Mutating a nanobody against a BACON domain-containing protein

The surface this nanobody covers is a patch of strands and adjoining loops, mixing acidic, polar and hydrophobic side chains, on a BACON domain-containing protein from a Rikenellaceae bacterium. Every structure and outcome here comes from computer prediction rather than measurement.

Target: MLASCYVEGPITLEKHFIEVDYNAQEVILKADEEILNFTYVSTESDADSIKQEYSSQTARIIENDWFKLILNRNNPYCVYVSLKENLSDKDRKLTVKVMRTIRNDYALIVQKREPVPRK

Starting nanobody: QVQLVESGGGSVQAGGSLRLSCAASGNISDYVAVGWFRQAPGKEREGVAALRLLDLTPYYADSVKGRFTVSLDNAKNTVYLQMNSLKPEDTALYYCAAVEQIREGGYLRPDQYAYWGQGTQVTVSA

Structure prediction before any mutation:
């Protein structure tokens, strides 16, 4: 008990579910507390192909073939989400986990596939 | 929900300058983009200048490049449009707008923006 004199408050994302269309676009994840770190889980894509993972006192960036996640530490309440156009035959899913030292929260982002033209 | 209030409009002679301000309630950095739009009588609303708030990348309509500058004062929670070398064709009602989600390439498209101010009039005399 003596080693933990300060109790970390919870962190809560404003939205826990965001559905967007297939177009390339940017979205924001807003938290009510300062985000110290983030990571992701993608179950519907080849997100294993990381093009960039960077973390410093100024920013943390994770980028792959279809998304880019940015925490700019000058505004540490937001993770910016950049999505490339979804031309695949499946909806793409991305869970972002935002973290403090102990506390965390999650948001699910679903990017719909390109609509099939009606006949 | 952000509230946006524009100010700084007025009348000026051609070649003059004006600085428009857009004061935001709440933190403007909680948005992905903020932009300036204008509408002259009998014309459709058009994009003038915008900022991608992640990295402050500016976007300008071709008609204003080199004359107008968009900027953010984060401490004052205020977006500015510095308008230099004004021309009579810049006469319009100028609006500030912000949005939480934007399609790529849409920074100057009015249909991409969700929250709008009431506008401030700019009149440039020949």
């Amino acid at each position: 008990m003596l080693a933990s004199c300060y109790v970390e408050g919870p962190i809560t994302l404003e939205k826990h579910f965001i559905e967007v269309d297939y177009n390339a676009q940017e979205v924001i994840l807003k938290a009510d507390e300062e985000i110290l770190n983030f990571t992701y889980v993608s179950t519907e894509s080849d997100a294993d192909s990381i093009k960039q993972e960077y973390s410093s006192q100024t920013a943390r960036i994770i980028e792959n073939d279809w998304f880019k996640l940015i925490l700019n530490r000058n505004n540490p309440y937001c993770v910016y989400v950049s999505l490339k156009e979804n031309l695949s035959d499946k909806d793409r899913k991305l869970t972002v986990k935002v973290m403090r030292t102990i506390r965390n929260d999650y948001a699910l982002i679903v990017q719909k596939r390109e609509p099939v033209p009606r006949k | 929900q952000v509230q946006l209030v524009e100010s700084g409009g007025g009348s000026v002679q051609a070649g003059g300058s004006l600085r428009l301000s857009c004061a935001a309630s709440g933190n403007i950095s909680d948005y992905v983009a903020v932009g300036w739009f204008r509408q002259a009588p009998g014309k459709e609303r058009e994009g003038v200048a915008a900022l991608r708030l992640l990295d402050l990348t500016p976007y300008y309509a071709d008609s204003v490049k080199g004359r107008f500058t968009v900027s953010l004062d984060n401490a004052k929670n205020t977006v500015y449009l510095q308008m230099n070398s004004l021309k009579p064709e810049d006469t319009a009602l100028y609006y500030c707008a912000a949005v939480e989600q934007i399609r790529e390439g849409g920074y100057l498209r009015p249909d991409q923006y969700a929250y709008w101010g009431q506008g401030t009039q700019v009149t440039v005399s020949a």

Numbering is sequential along each chain. Mutations are always in the nanobody and are made on the current lead, initially the starting sequence.

1. Does Q101E make the nanobody stickier? No, it is predicted to be far less sticky. In CDR3, Gln101 hydrogen-bonds to target Gln25 and rests against target Val27, whereas the mutant has no reliable pose. A negative charge may be unwelcome on this already acidic surface.

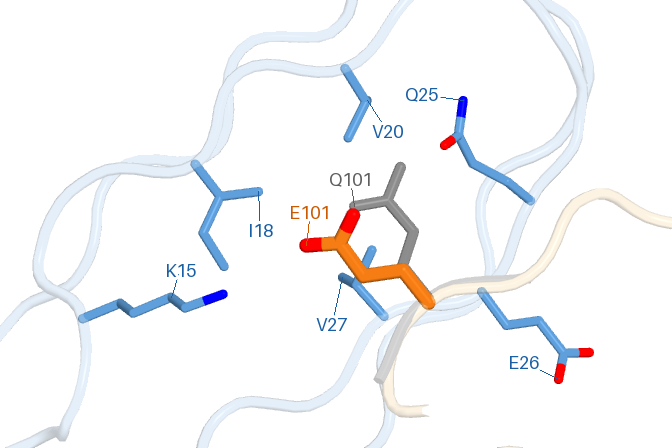
Q101E near target Gln25, Glu26 and Val27, with the old side chain gray, the new one orange and target residues blue. The close-ups each come from a single predicted structure, whose polar contacts are dashed; the discussion ignores those that don't recur across predictions.

2. Would I102T/G106R bind better or worse than the current lead? Far worse, by prediction. In CDR3, Ile102 pairs its backbone with that of target Glu26, while Gly106 makes no lasting contact. The mutant cannot be placed confidently, and either substitution might disturb the loop's shape.

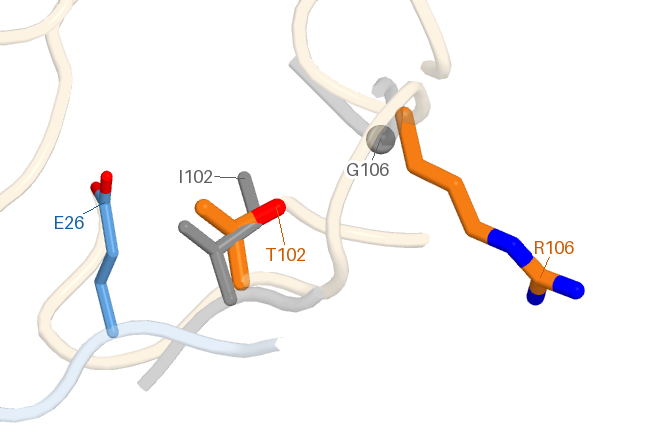
I102T/G106R with target Glu26.

3. Would I102Y/R103F outcompete the current lead? No, it is expected to lose heavily. Nanobody Arg103 forms a salt bridge with target Asp21 and lies against target Asn23. Phenylalanine cannot supply that charge, and two adjacent rings may crowd CDR3. No dependable pose emerges.

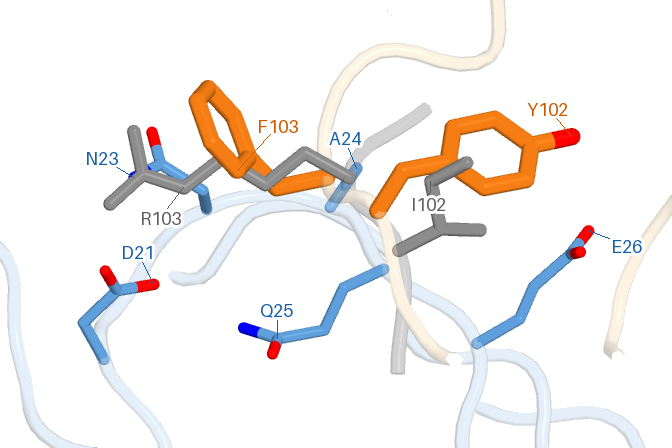
I102Y/R103F with target Asp21, Asn23 and Glu26.

4. Does Y31F/R52H tighten the grip? No, the predicted grip is far weaker, and the pose uncertain. Tyr31 in CDR1 only grazes target Ile28 and Tyr80, but Arg52 in CDR2 makes a salt bridge with target Glu26. Histidine, shorter and mostly neutral, is probably a poor substitute, though its effect is not isolated.

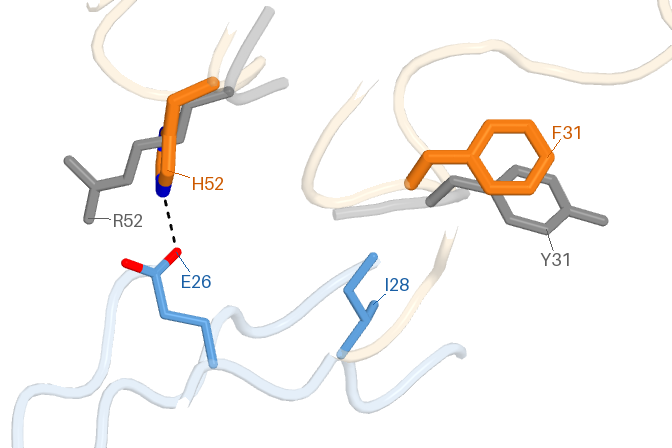
Y31F/R52H with target Glu26 and Ile28.

5. Is L53M better or worse? Far better in the model, and it becomes the current lead. Leu53 in CDR2 just brushes target Tyr80, while methionine packs against it, and nanobody Arg52 now also lies against target Glu26. The longer, flexible chain seems to reach a ring that leucine nearly misses.

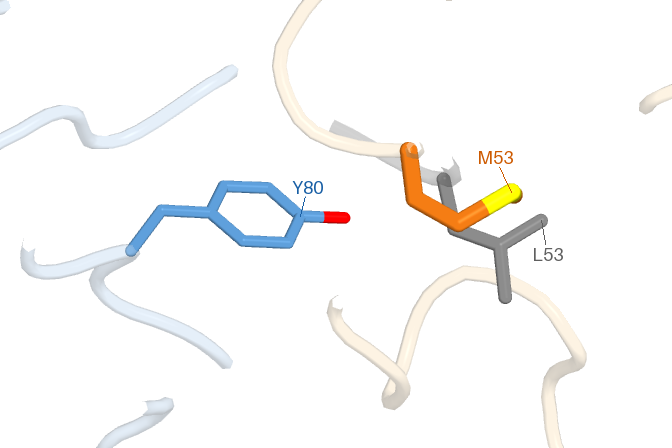
L53M with target Tyr80.

6. Could N27D/R52E beat the current lead? No, it is predicted to fall far behind, with no convincing pose. Asn27 in CDR1 hydrogen-bonds to target Asn75, and nanobody Arg52 pairs with target Glu26. Reversing the charge at 52 plausibly turns attraction into repulsion, although the new aspartate may contribute.

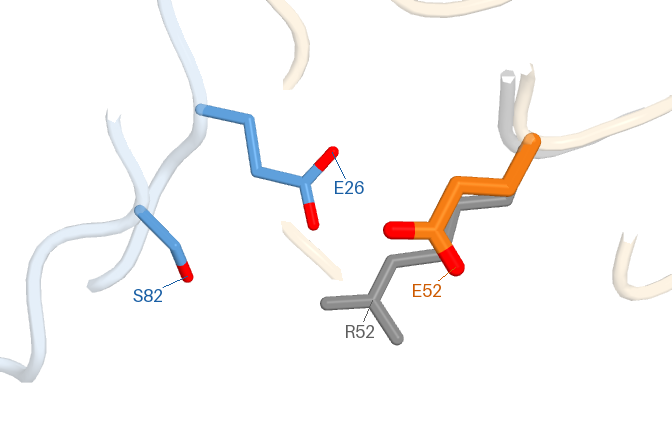
R52E, laid onto the earlier design's pose, with target Glu26 and Ser82.

7. Does L54M/Q101R make a stickier binder? Yes, by prediction, and it takes over as the current lead. Met54 keeps leucine's contacts with target Ile70 and Tyr80, reaches target Glu26 and Ser82, and makes a backbone hydrogen bond to target Asn72. Arg101 gives up the bond to target Gln25 but packs against target Val20 as well as Val27. Nanobody Glu100 also replaces Asp30 as the salt-bridge partner of target Lys30. Broader packing may explain the gain, which neither mutation can claim alone.

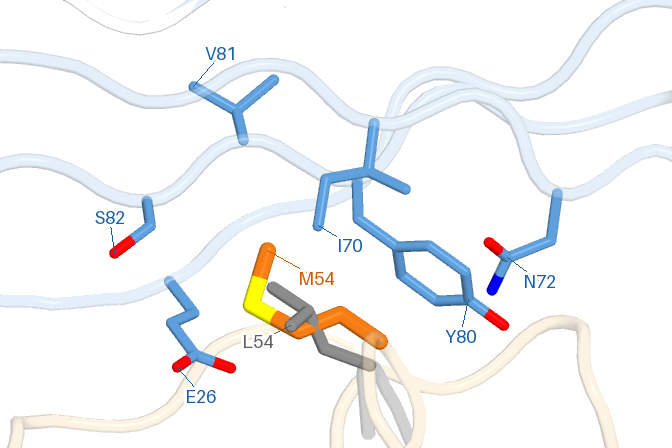
L54M with target Glu26, Ile70, Tyr80 and Ser82.

8. Would R52K/I102K bind better or worse? The calculation says far worse. Lys52 keeps the salt bridge to target Glu26 but loses arginine's packing, while Lys102 preserves the backbone pairing. Nanobody Glu100 slips off target Ile28 and Lys30, and nanobody Asp30 regains its bridge to that lysine. Keeping the charge at 52 is apparently not enough in this combination.

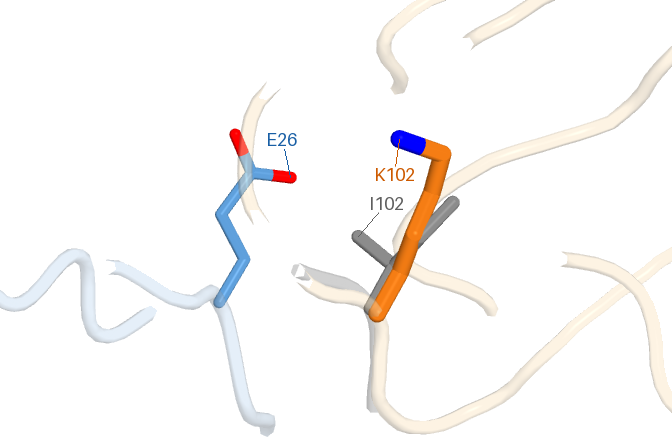
I102K with target Glu26.

9. Would R101L/R103K outcompete the current lead? Plausibly not: the prediction has them evenly matched, so the lead stays. Leu101 holds target Val27 but loses Val20. Lys103 retains the contacts with target Asp21 and Asn23 and adds Gln25. Both substitutions may be tolerated, or their effects may cancel.

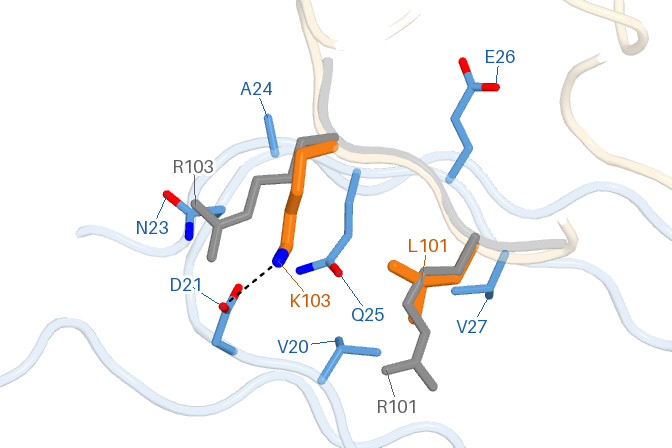
R101L/R103K with target Val20, Asp21, Asn23 and Val27.

10. Is V32N/M53F any stickier? No, it is modelled as far less sticky, without a trustworthy pose. Val32 in CDR1 nestles against target Glu26, Val27 and Ile28, and nanobody Met53 against target Tyr80. Polar asparagine may suit that largely greasy spot poorly, and a rigid ring may not fit where methionine does.

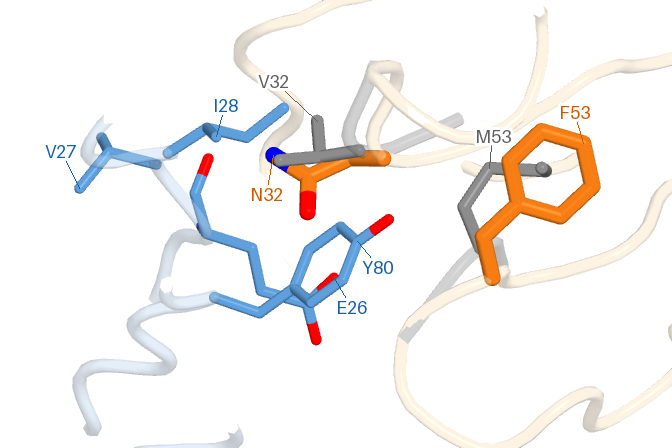
V32N/M53F with target Glu26, Val27, Ile28 and Tyr80.

11. Does D30F/Y31I come out better or worse? Far worse, as computed. Nanobody Asp30 hydrogen-bonds to target Asn75, touches target Cys78, and bonds through its backbone to target Lys30; nanobody Tyr31 makes only glancing contact. With no secure pose for the mutant, crowding of CDR1 by phenylalanine is only a guess.

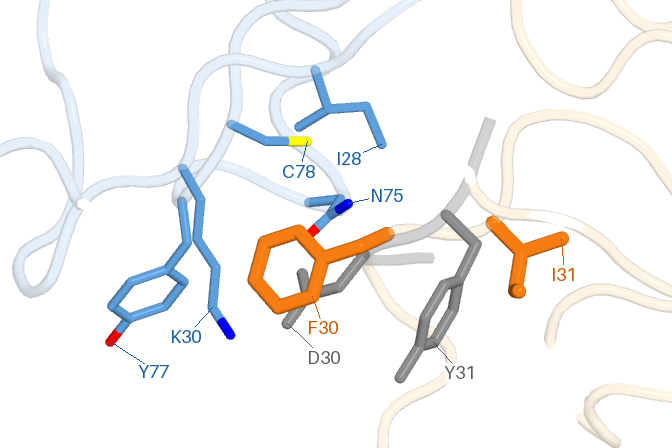
D30F/Y31I with target Ile28, Lys30, Asn75 and Cys78.

12. Could D30G/E104T win against the current lead? Yes, it is predicted to, and it becomes the new lead. Gly30 keeps only the backbone bond to target Lys30, and nanobody Ser29 loses its bond to target Asn75. In CDR3, Thr104 preserves glutamate's packing and backbone pairing with target Ala24 and adds a hydrogen bond to the backbone of target Gln25. That bond may help, as may shedding acidic side chains, but the mutations are not tested separately.

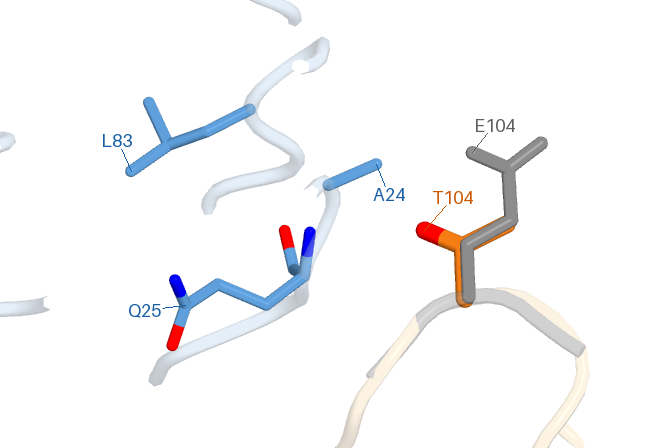
E104T with target Ala24 and Gln25.

13. Does M54L/R103K strengthen binding? No, predicted binding is far weaker. Leu54 still touches target Ile70 and Tyr80 but no longer Glu26 or Ser82, and nanobody Thr104 loses its bond to target Gln25. Lys103 keeps arginine's contacts and also appears in the evenly matched mutant 9, so suspicion falls mainly on position 54.

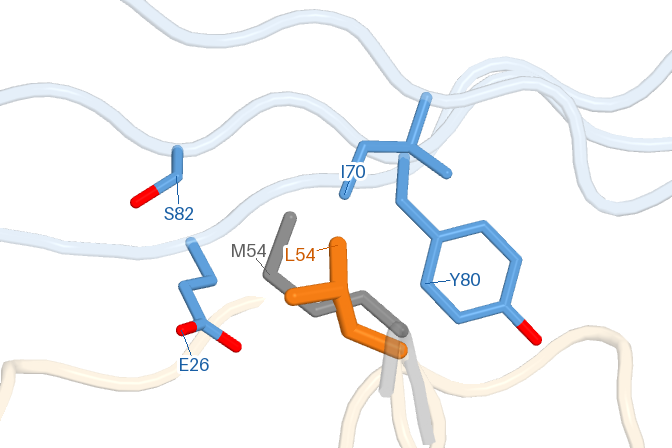
M54L with target Glu26, Ile70, Tyr80 and Ser82.

14. Would M54F/T57D do better or worse? Far worse, according to the model. Phe54 likewise reaches only target Ile70 and Tyr80, while CDR2 position 57 makes no stable contact before or after. Nanobody Arg52 loses target Glu26, and Met53 loses target Tyr80. The ring may displace CDR2, and fresh hydrogen bonds from nanobody Ser29 and Thr104 apparently do not compensate.

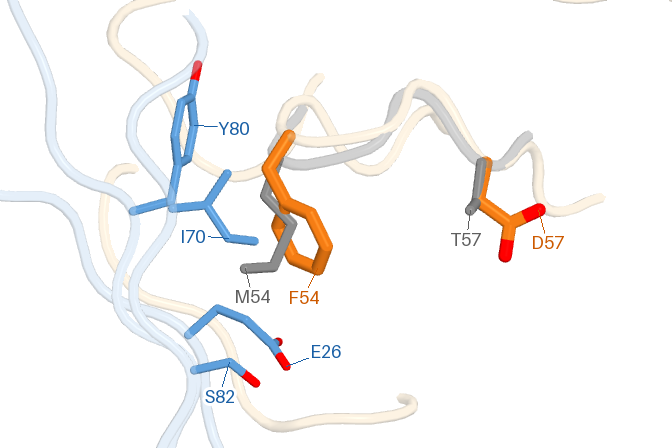
M54F/T57D with target Glu26, Ile70, Tyr80 and Ser82.

15. Would V32M/M54Y outcompete the current lead? No, it is expected to lose by a wide margin. Met32 trades target Ile28 for Tyr80. Tyr54 makes a backbone bond to target Asn72 but misses target Glu26 and Ser82, and nanobody Arg52 and Met53 both lose their packing. Again, a ring at 54 may unsettle its neighbours, though Met32 could too.

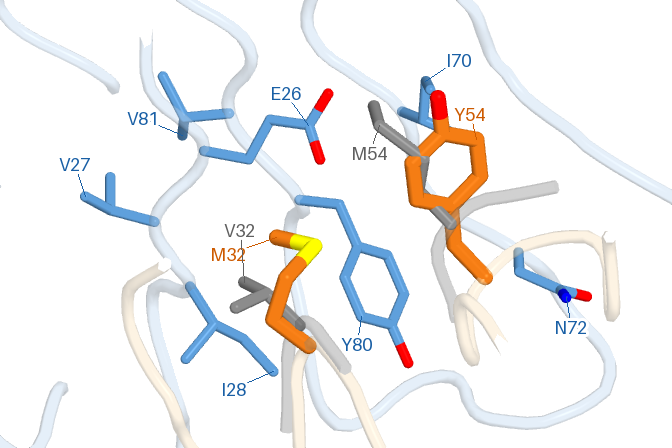
V32M/M54Y with target Glu26, Ile28, Ile70 and Tyr80.

16. Does I102T/Y107F make the nanobody stickier? No, the prediction is less sticky. Thr102 maintains the backbone pairing, but Phe107 in CDR3 lacks the hydroxyl with which tyrosine hydrogen-bonds to target Glu26, and now hardly reaches it. Nanobody Met54 loses that glutamate too. The missing hydroxyl is a plausible cause, though Thr102 may share the blame.

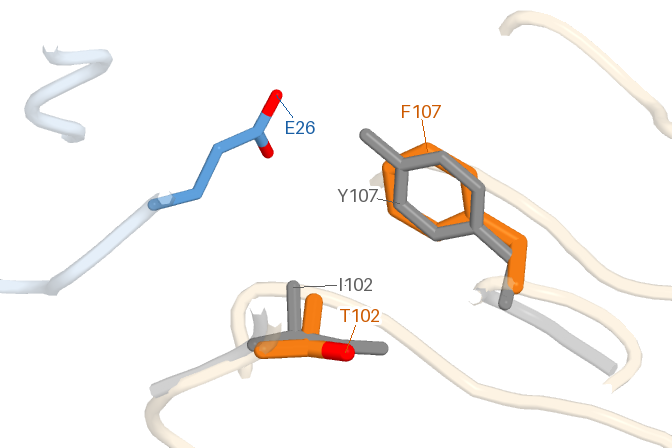
I102T/Y107F with target Glu26.

The best design overall is mutant 12, carrying D30G/L53M/L54M/Q101R/E104T. It is predicted to bind far better than the starting nanobody, with a confidently modelled interface.

Final nanobody: QVQLVESGGGSVQAGGSLRLSCAASGNISGYVAVGWFRQAPGKEREGVAALRMMDLTPYYADSVKGRFTVSLDNAKNTVYLQMNSLKPEDTALYYCAAVERIRTGGYLRPDQYAYWGQGTQVTVSA

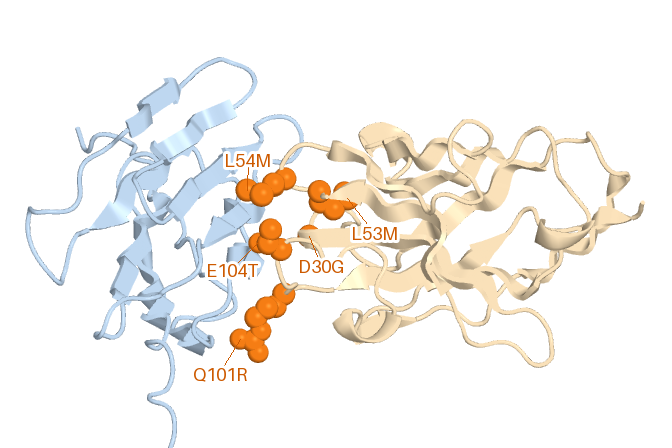
The whole final complex, with the target pale blue, the nanobody pale orange and side chains that differ from the start as orange spheres.

So what does this target want? The predictions favor surrounding its Glu26 with the nanobody's Arg52 for a salt bridge, Tyr107 for a hydrogen bond, and Ile102 for backbone pairing. They favor flexible methionines at 53 and 54 against target Tyr80, and a compact valine at 32 against target Val27 and Ile28.

In CDR3, the favored pattern is Glu100 facing target Lys30, arginine or perhaps leucine at 101 over target Val27, a positive charge at 103 for target Asp21, and threonine at 104 beside target Ala24 and Gln25. In CDR1, glycine suffices at 30.

The predictions discourage glutamate at 101, replacing Arg52 or Ile102, leucine at 54, and aromatic rings at 30, 53, 54 or 103. Apart from Q101E, these warnings come from paired mutations, so they are less certain for any single position.